# Nanobody variants against a Pseudomonadaceae phage tail assembly protein

Target, a Pseudomonadaceae phage tail assembly protein (possibly one domain of it): MAEPLSFTLKFPFKNAAGDTISKLPIKRLKRKDISAAQTHTKDEAAMEDILVAKLLGITIEDLVEFDIADSKLATEVLREMANGGDLAAVLGRGAVAGAEAAAV

Starting nanobody, numbered sequentially along the chain: DVQLQESGGGSVQAGGSLTLSCTASGLTKNIVLMGWYRQAPGKERELIATIFITGKTDYKDSVQGRFIITRDNTGDNTKSTVTLQMNRLKPEDTAVYYCNTFDLRDMKDTWGQGTRVTVSS

In silico complex, binder last:
């Protein structure tokens, strides 16, 4: 059966509170979330950080500690979500082509 | 609950300066930014300056270079003071100025009561 989509960090870490950040459930965003973020900043990068933190259910303080590879993938997830794209495919690209192997 | 209290408003001649302060309490780690908005008579409330929890700042073009937002944090993460230094004030800056916080968890704002700034020509 299909599992709920999760964002698995390639480089897990322990945050300032001592929690291990490793696998995060993905929450879909609604138009109201994007509108709220846009009201508070014209900076596209800051808006993306707010929305990525929201969709991963984490704080900005946790997000800024991501490895750059995980940060890049998280931004791709946001963009594919906004386009109505296939999130499982995006997550598979970050997981060492695991989805491609399963298709054989 | 987040509570915000603005101060520092008043009347000033064009070309003058004012400093607004906003004391905040009840802050959580979900508060990602604090900001200043203003509302002139007959106009919609507009964002003029934002400071993010990361320390990054953002300004409306019409105040860029004249206004400076800063944030002082105490060792107590539930409290903060945000300051708006307003320089080279113009009559067009006349408005009620509101302090604001934005909560990531529910994507909602909290507003102060506002402080009035009047700039005479």
């Amino acid at each position: 059966m299909a599992e709920p989509l999760s964002f698995t960090l390639k480089f897990p870490f322990k945050n300032a509170a001592g929690d291990t950040i490793s696998k995060l459930p993905i929450k879909r965003l609604k138009r109201k979330d994007i509108s709220a973020a846009q009201t508070h900043t014209k900076d596209e990068a800051a808006m993306e950080d707010i929305l990525v933190a929201k969709l991963l259910g984490i704080t900005i303080e946790d997000l800024v500690e991501f490895d750059i590879a995980d940060s890049k993938l998280a931004t791709e997830v946001l963009r594919e979500m906004a386009n109505g794209g296939d999130l499982a495919a995006v997550l598979g690209r970050g997981a060492v082509a695991g989805a491609e192997a399963a298709a054989v | 609950d987040v509570q915000l209290q603005e101060s520092g408003g008043g009347s000033v001649q064009a070309g003058g300066s004012l400093t607004l302060s906003c004391t905040a309490s009840g802050l959580t780690k979900n508060i990602v930014l604090m900001g200043w908005y203003r509302q002139a008579p007959g106009k919609e409330r507009e964002l003029i300056a934002t400071i993010f929890i990361t320390g990054k700042t953002d300004y409306k073009d019409s105040v860029q270079g004249r206004f400076i937002i800063t944030r002082d944090n105490t060792g107590d993460n539930t409290k903060s003071t945000v300051t708006l230094q307003m320089n080279r004030l113009k009559p067009e800056d006349t408005a009620v100025y509101y302090c604001n916080t934005f909560d990531l968890r529910d994507m909602k704002d909290t507003w102060g009561q506002g402080t009035r700034v009047t700039v005479s020509s």

All structures and binding effects described here were computed, not measured.

## K29Y, F52L and D106E

Binder F52, in CDR2, lay against target T41 and A46. K29 in CDR1 grazed target T59 and E61, and D106 in CDR3 grazed target K54. The variant ranked lower than the starting design and had no reliable pose. Leucine may have covered T41 less well than the aromatic ring.

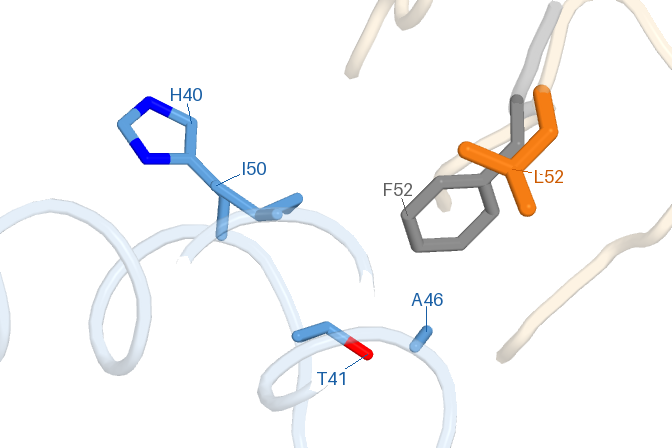
F52L near target H40, T41, A46 and I50, with the variant overlaid on the earlier pose (old side chain gray, new orange, target blue). Each close-up shows one of several predicted models, with close polar atoms joined by dashes; some don't hold up in repeat predictions, and the text doesn't count them.

## K29N, V32F and L104S

Besides K29, this variant changed two nonpolar binder residues: V32 in CDR1 touched target I50 and I60, and L104 in CDR3 touched target I50, A53 and K54. It underperformed the start in silico, and its placement was uncertain. Serine probably suited this hydrophobic patch poorly, and phenylalanine may have crowded it.

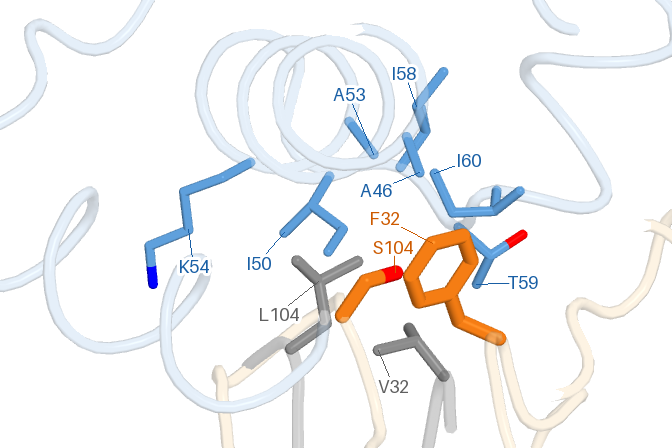
L104S and V32F beside target I50, A53, K54 and I60.

## N30S, D58Q and Y59H

In CDR2, binder D58 hydrogen-bonded to target T41 and the K42 backbone, while Y59 bonded to K42 through its own backbone. N30 in CDR1 only brushed target T59. The mutations ranked lower than the start and gave no dependable complex. Neutral glutamine may have held the target loop less well than a carboxylate.

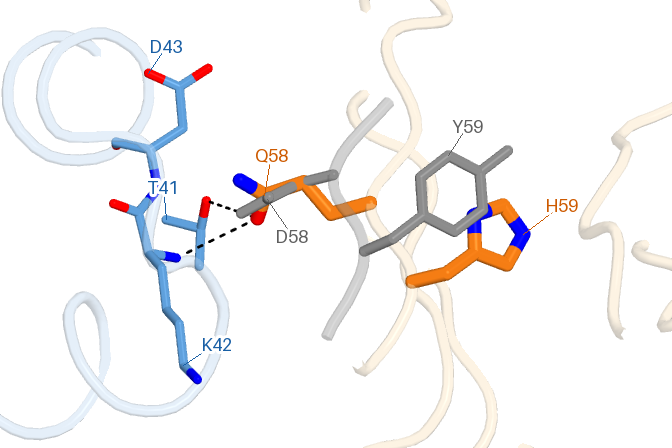
D58Q and Y59H at target T41, K42 and D43.

## K29R, D58E and L104V

Binder K29 sat at the edge of target T59 and E61, D58 bonded to the T41–K42 loop, and L104 covered target I50, A53 and K54. This variant outperformed the start in silico by a wide margin and became the running best.

R29 formed salt bridges with target E61 and D62, hydrogen-bonded to T59 and touched A17. E58 kept the loop bonds and lay against T41, though close to the like-charged target D43. V104 retained leucine's partners. Binder M107 gained contact with target I50, while binder T50 lost a bond to the target H40 backbone. Arginine's ability to bridge two acids was a plausible source of the gain, but no mutation was isolated.

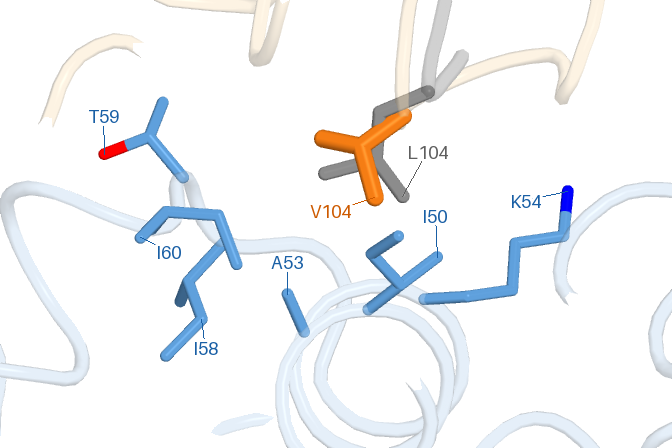
L104V among target I50, A53, K54 and I60.

## N30R, K56H and R105I

Binder K56 in CDR2 formed a salt bridge with target D43, R105 in CDR3 bonded to target K54 through its backbone, and N30 grazed target T59. The variant ranked far lower than the running best. With no trustworthy pose, the contacts could not explain the drop.

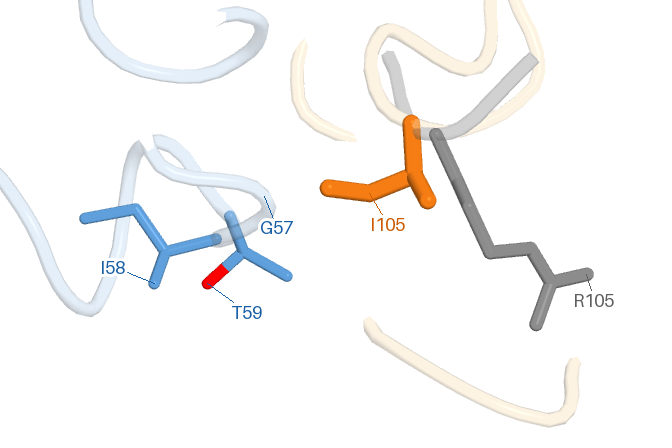
R105I near target G57, I58 and T59.

## R29K, E58F and R105T

These mutations replaced binder R29, which bridged target E61 and D62; E58, which bonded to target T41 and K42; and R105, whose backbone bonded to target K54. In silico, the variant underperformed heavily and lacked a settled pose. Phenylalanine could not reproduce glutamate's hydrogen bonds, and lysine had made little contact here in the starting design, so either could have contributed.

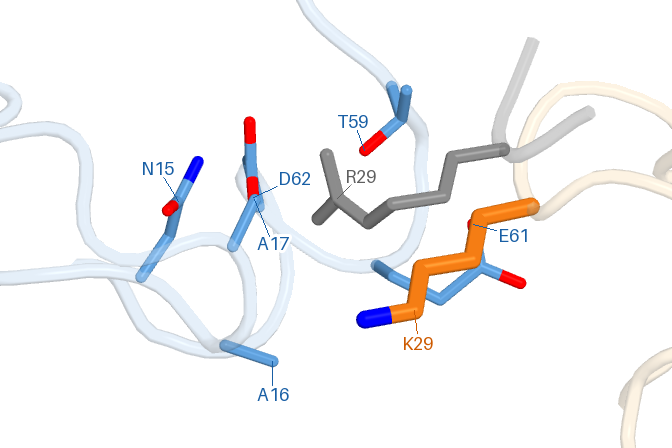
R29K near target A17, T59, E61 and D62.

## V32A, D106V and D109E

Binder D109 in CDR3 hydrogen-bonded to target H40, V32 rested against target I60, and D106 skimmed target K54. The result ranked far below the running best, with no well-defined complex. Glutamate preserved the charge at 109, but its extra length may have misaligned the bond to histidine.

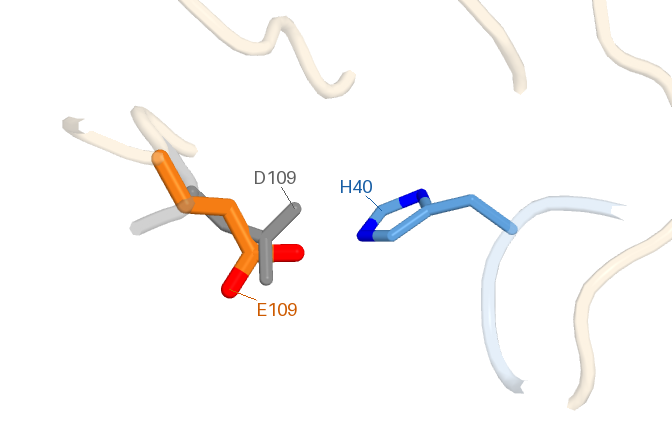
D109E at target H40, with the variant overlaid on the earlier pose.

## R29I, R105K and D106F

Binder R29 engaged the target's E61–D62 pair, while R105 and D106 met target K54 through a backbone bond and a marginal contact, respectively. This combination also ranked much lower and could not be placed reliably. Isoleucine offered the acidic pair neither charge nor hydrogen bonds, a likely cost.

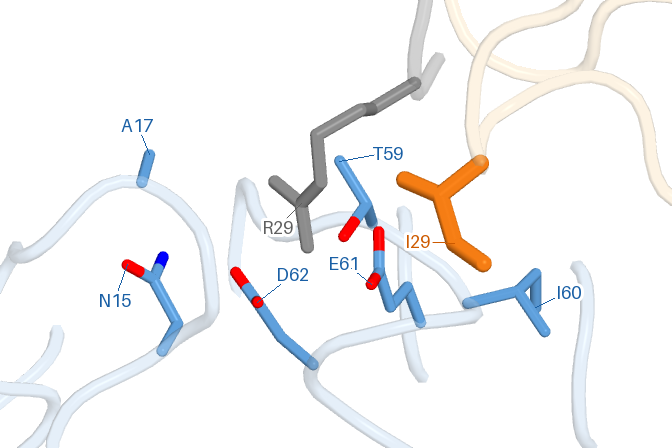
R29I near target A17, T59, E61 and D62.

## I53S, D106T and D109S

Binder I53 in CDR2 lay against target I60, D106 grazed target K54, and D109 bonded to target H40. The variant greatly underperformed the running best in silico, and its pose was unresolved. The serines removed a hydrophobic partner for I60 and a carboxylate for H40, either of which could have mattered.

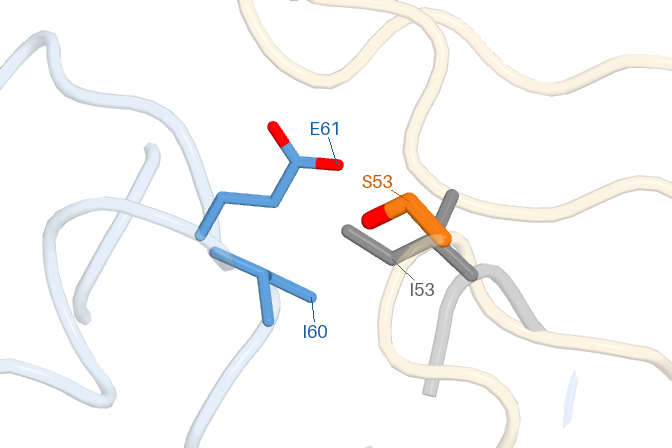
I53S beside target I60 and E61.

## V32A, I53V and R105I

Binder V32 and I53 both contacted target I60, and R105 bonded to target K54 through its backbone. The variant ranked higher and became the running best.

I105 kept the backbone bond and added contacts with target G57 and I58, suggesting that a branched nonpolar side chain suited this loop. V53 touched target I60 and E61, whereas A32 scarcely reached I60. Binder E58 no longer sat close to target D43, and binder V104 and M107 lost contact with target K54 and A36, respectively. V32A and R105I had each appeared in a lower-ranked variant, so their value evidently had to be judged alongside the accompanying mutations.

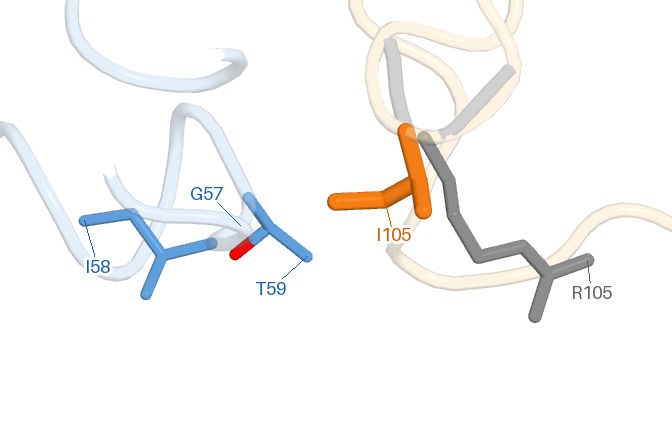
R105I beside target G57, I58 and T59.

## V53L, E58G and F102W

Binder V53 touched target I60 and E61, E58 held the target's T41–K42 loop, and F102 in CDR3 lay against helical target residues A36 and H40. A far lower ranking followed, without a credible pose. Glycine removed the side chain that bonded to the loop, and tryptophan may have been too large beside H40.

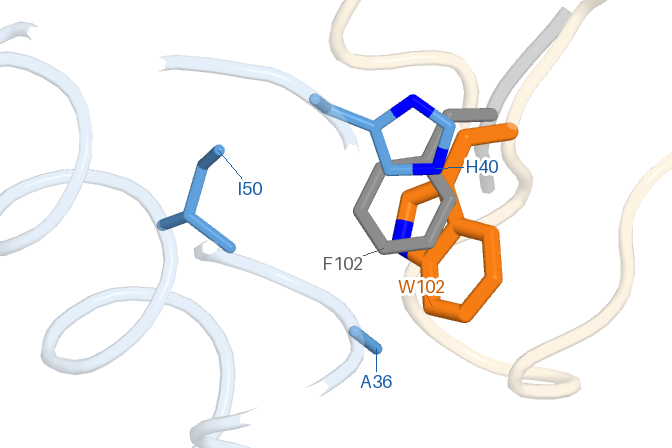
F102W near target A36, H40 and I50, with the variant overlaid on the earlier pose.

## R29N, N30H and I105E

Binder R29 bridged target E61 and D62, N30 grazed target T59, and I105 covered target G57 and I58. This variant underperformed the running best in silico. N29 and H30 both touched T59, but the salt bridges were gone, and E105 kept only the backbone bond to target K54. Binder V104 lost target A53, while M107 regained target A36. The added contacts apparently did not offset the lost charge pairing and nonpolar packing.

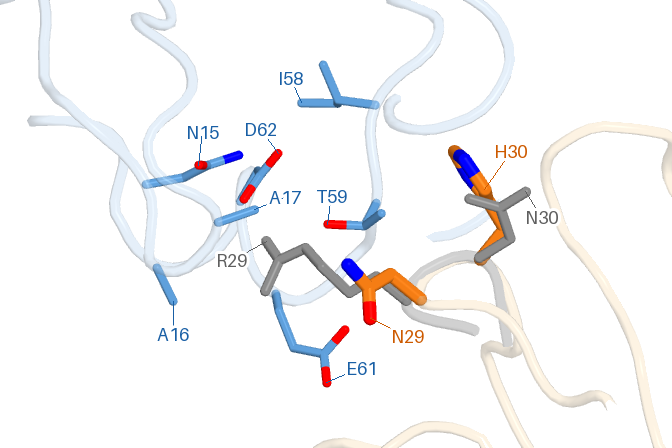
R29N and N30H near target A17, T59, E61 and D62.

## A32L, F52S and T54I

Binder F52 lay against target T41 and A46. A32 brushed target I60, and binder T54 in CDR2 brushed target I60 and V64. The variant ranked much lower, and its position on the target was uncertain. Serine probably left the aromatic site unfilled, and the larger side chains may have crowded I60.

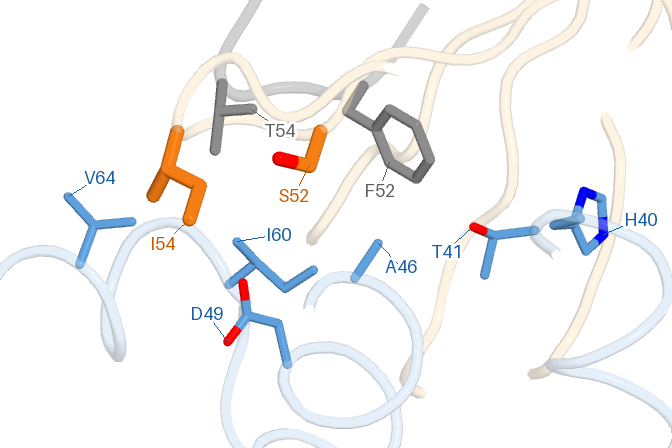
F52S and T54I near target T41, A46, I60 and V64.

## T50K, N100Y and D109P

All three binder positions bordered target H40: T50 in CDR2 and N100 in CDR3 touched it lightly, and D109 hydrogen-bonded to it. The mutations underperformed badly in silico and yielded no convincing pose. Proline removed the bonding carboxylate and may have distorted CDR3, while lysine and tyrosine added bulk around the histidine.

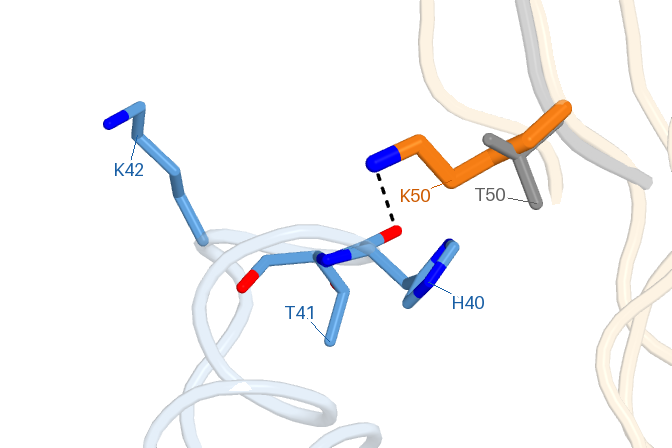
T50K near target H40, T41 and K42.

## F52Y, K56I and N100H

Binder F52 contacted target T41 and A46, K56 paired with target D43, and N100 grazed target H40. Their replacement ranked far lower than the running best.

Y52 kept its partners and added a hydrogen bond to T41, but I56 made no persistent contact, and H100 remained marginal. Binder framework residues Y37 and L47 lost a hydrogen bond and a packing contact with H40, respectively. Binder I105 lost target G57, although V104 gained target I60. The losses around D43 and H40 may have outweighed the new contacts.

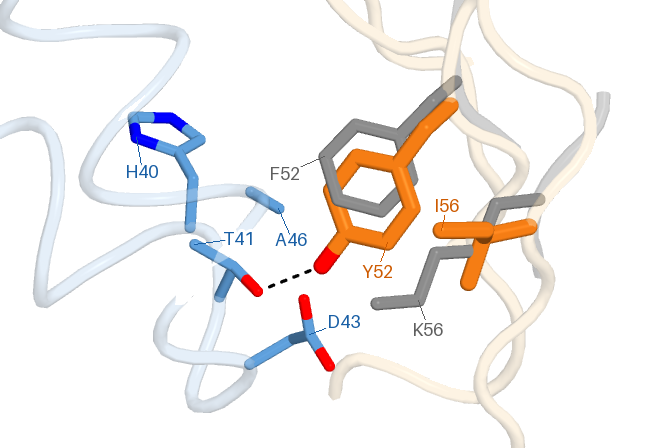
F52Y and K56I near target H40, T41, D43 and A46.

## N30Q, E58F and I105V

Binder N30 skimmed target T59, E58 bonded to target T41 and K42, and I105 covered target G57 and I58. The variant ranked far lower and had no reliable pose. It was the second large drop involving E58F, consistent with a need for hydrogen bonding at that loop, although valine's shorter reach may also have contributed.

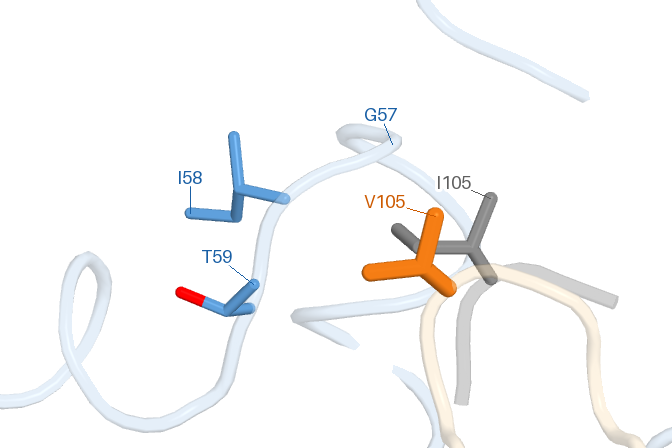
I105V beside target G57, I58 and T59.

## R29P, F52L and F102L

Binder R29 paired with target E61 and D62, F52 touched target T41 and A46, and F102 touched target A36 and H40. In silico, the variant underperformed the running best. P29 only grazed target T59, L52 kept A46 alone, and L102 contacted target H40 and I50. Binder T50 and N100 gained hydrogen bonds to H40, and M107 regained A36, but these apparently did not compensate for the missing salt bridges and aromatic rings.

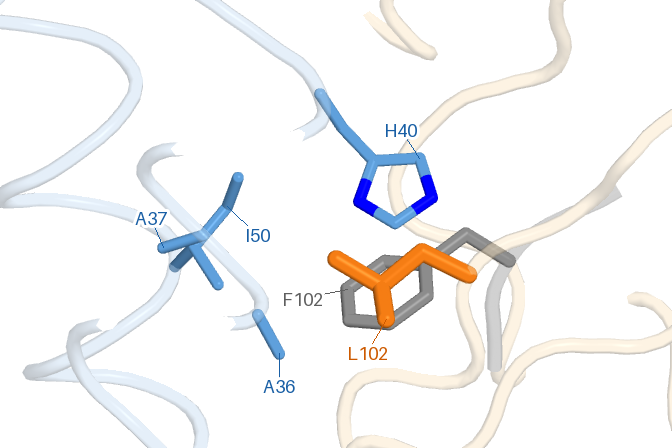
F102L among target A36, A37, H40 and I50.

## K56H, N100L and D106T

Binder K56 formed a salt bridge with target D43, N100 brushed target H40, and D106 no longer had a consistent target contact. This variant outperformed the running best in silico and replaced it.

H56 stayed against D43 without the salt bridge, and neither L100 nor T106 steadily touched the target. Binder D109 added packing against H40 and M107 regained target A36, while binder Y37 lost its bond to H40 and E58 again approached D43. These contacts did not clearly explain the gain. With both K56H and R105I now retained, N30R became the likeliest cause of their earlier drop together, though the background had changed.

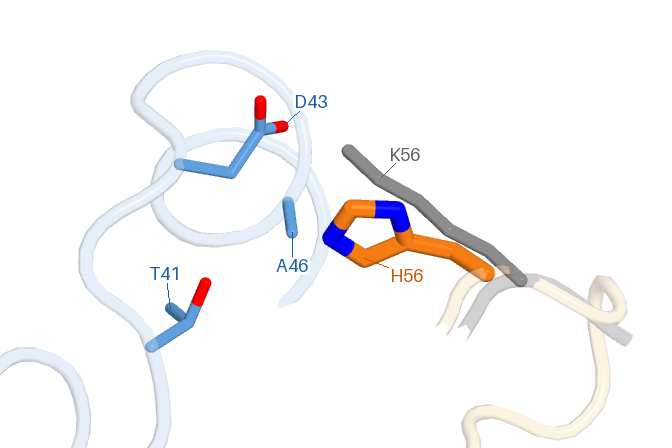
K56H near target T41, D43 and A46.

## L33F, F102Y and D109N

Binder L33 in CDR1, F102 and D109 all lay against target H40. D109 also hydrogen-bonded to it, and F102 reached target I50. The variant ranked far below the running best and produced no dependable complex. Added bulk at 33 and 102, or the lost charge at 109, may have disturbed the close fit around the histidine.

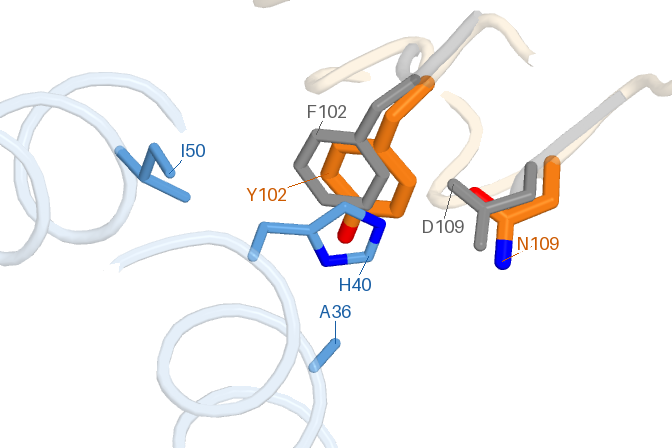
F102Y and D109N near target A36, H40 and I50, with the variant overlaid on the earlier pose.

## Overall best design

The best design carried K29R, V32A, I53V, K56H, D58E, N100L, L104V, R105I and D106T. It ranked far higher than the start, and its interface was predicted with confidence.

Sequence: DVQLQESGGGSVQAGGSLTLSCTASGLTRNIALMGWYRQAPGKERELIATIFVTGHTEYKDSVQGRFIITRDNTGDNTKSTVTLQMNRLKPEDTAVYYCLTFDVITMKDTWGQGTRVTVSS

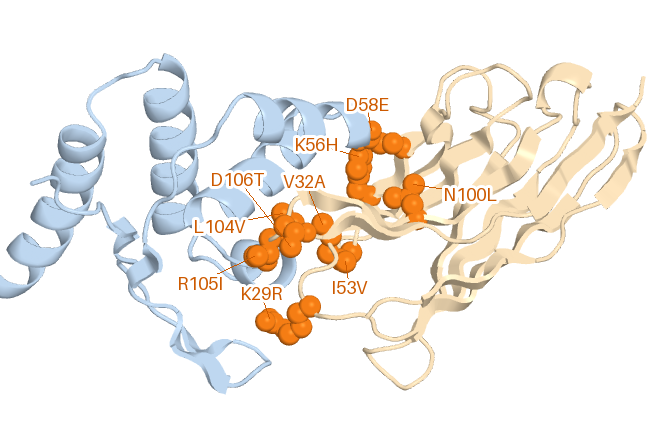
The final complex, with the target pale blue, the binder pale orange and side chains that differ from the start as orange spheres.

## What the predictions favor against this target

The predictions favored enclosing target H40 with binder L33, L47 and F102, together with a hydrogen bond from D109. Every variant that replaced D109 or enlarged F102 ranked far lower.

At the target's T41–D43 loop, they favored glutamate at binder 58 for hydrogen bonds, phenylalanine at 52 against T41 and A46, and framework D61 paired with target K42. Histidine at binder 56 touched D43, and a salt bridge there appeared dispensable. At the target's E61–D62 pair, arginine at binder 29 was preferred, and every variant that removed it ranked lower.

The remaining surface favored moderately sized nonpolar side chains: binder V53 against target I60, V104 against I50 and A53, I105 against G57 and I58, and M107 across D33, A36, I50 and K54.

The predictions argued against bulky residues at binder 32, serine at the hydrophobic positions, and loss of the carboxylate at 58. No variant that changed binder N30 ranked higher. Because mutations were always tested in groups, each single-position preference remained an inference.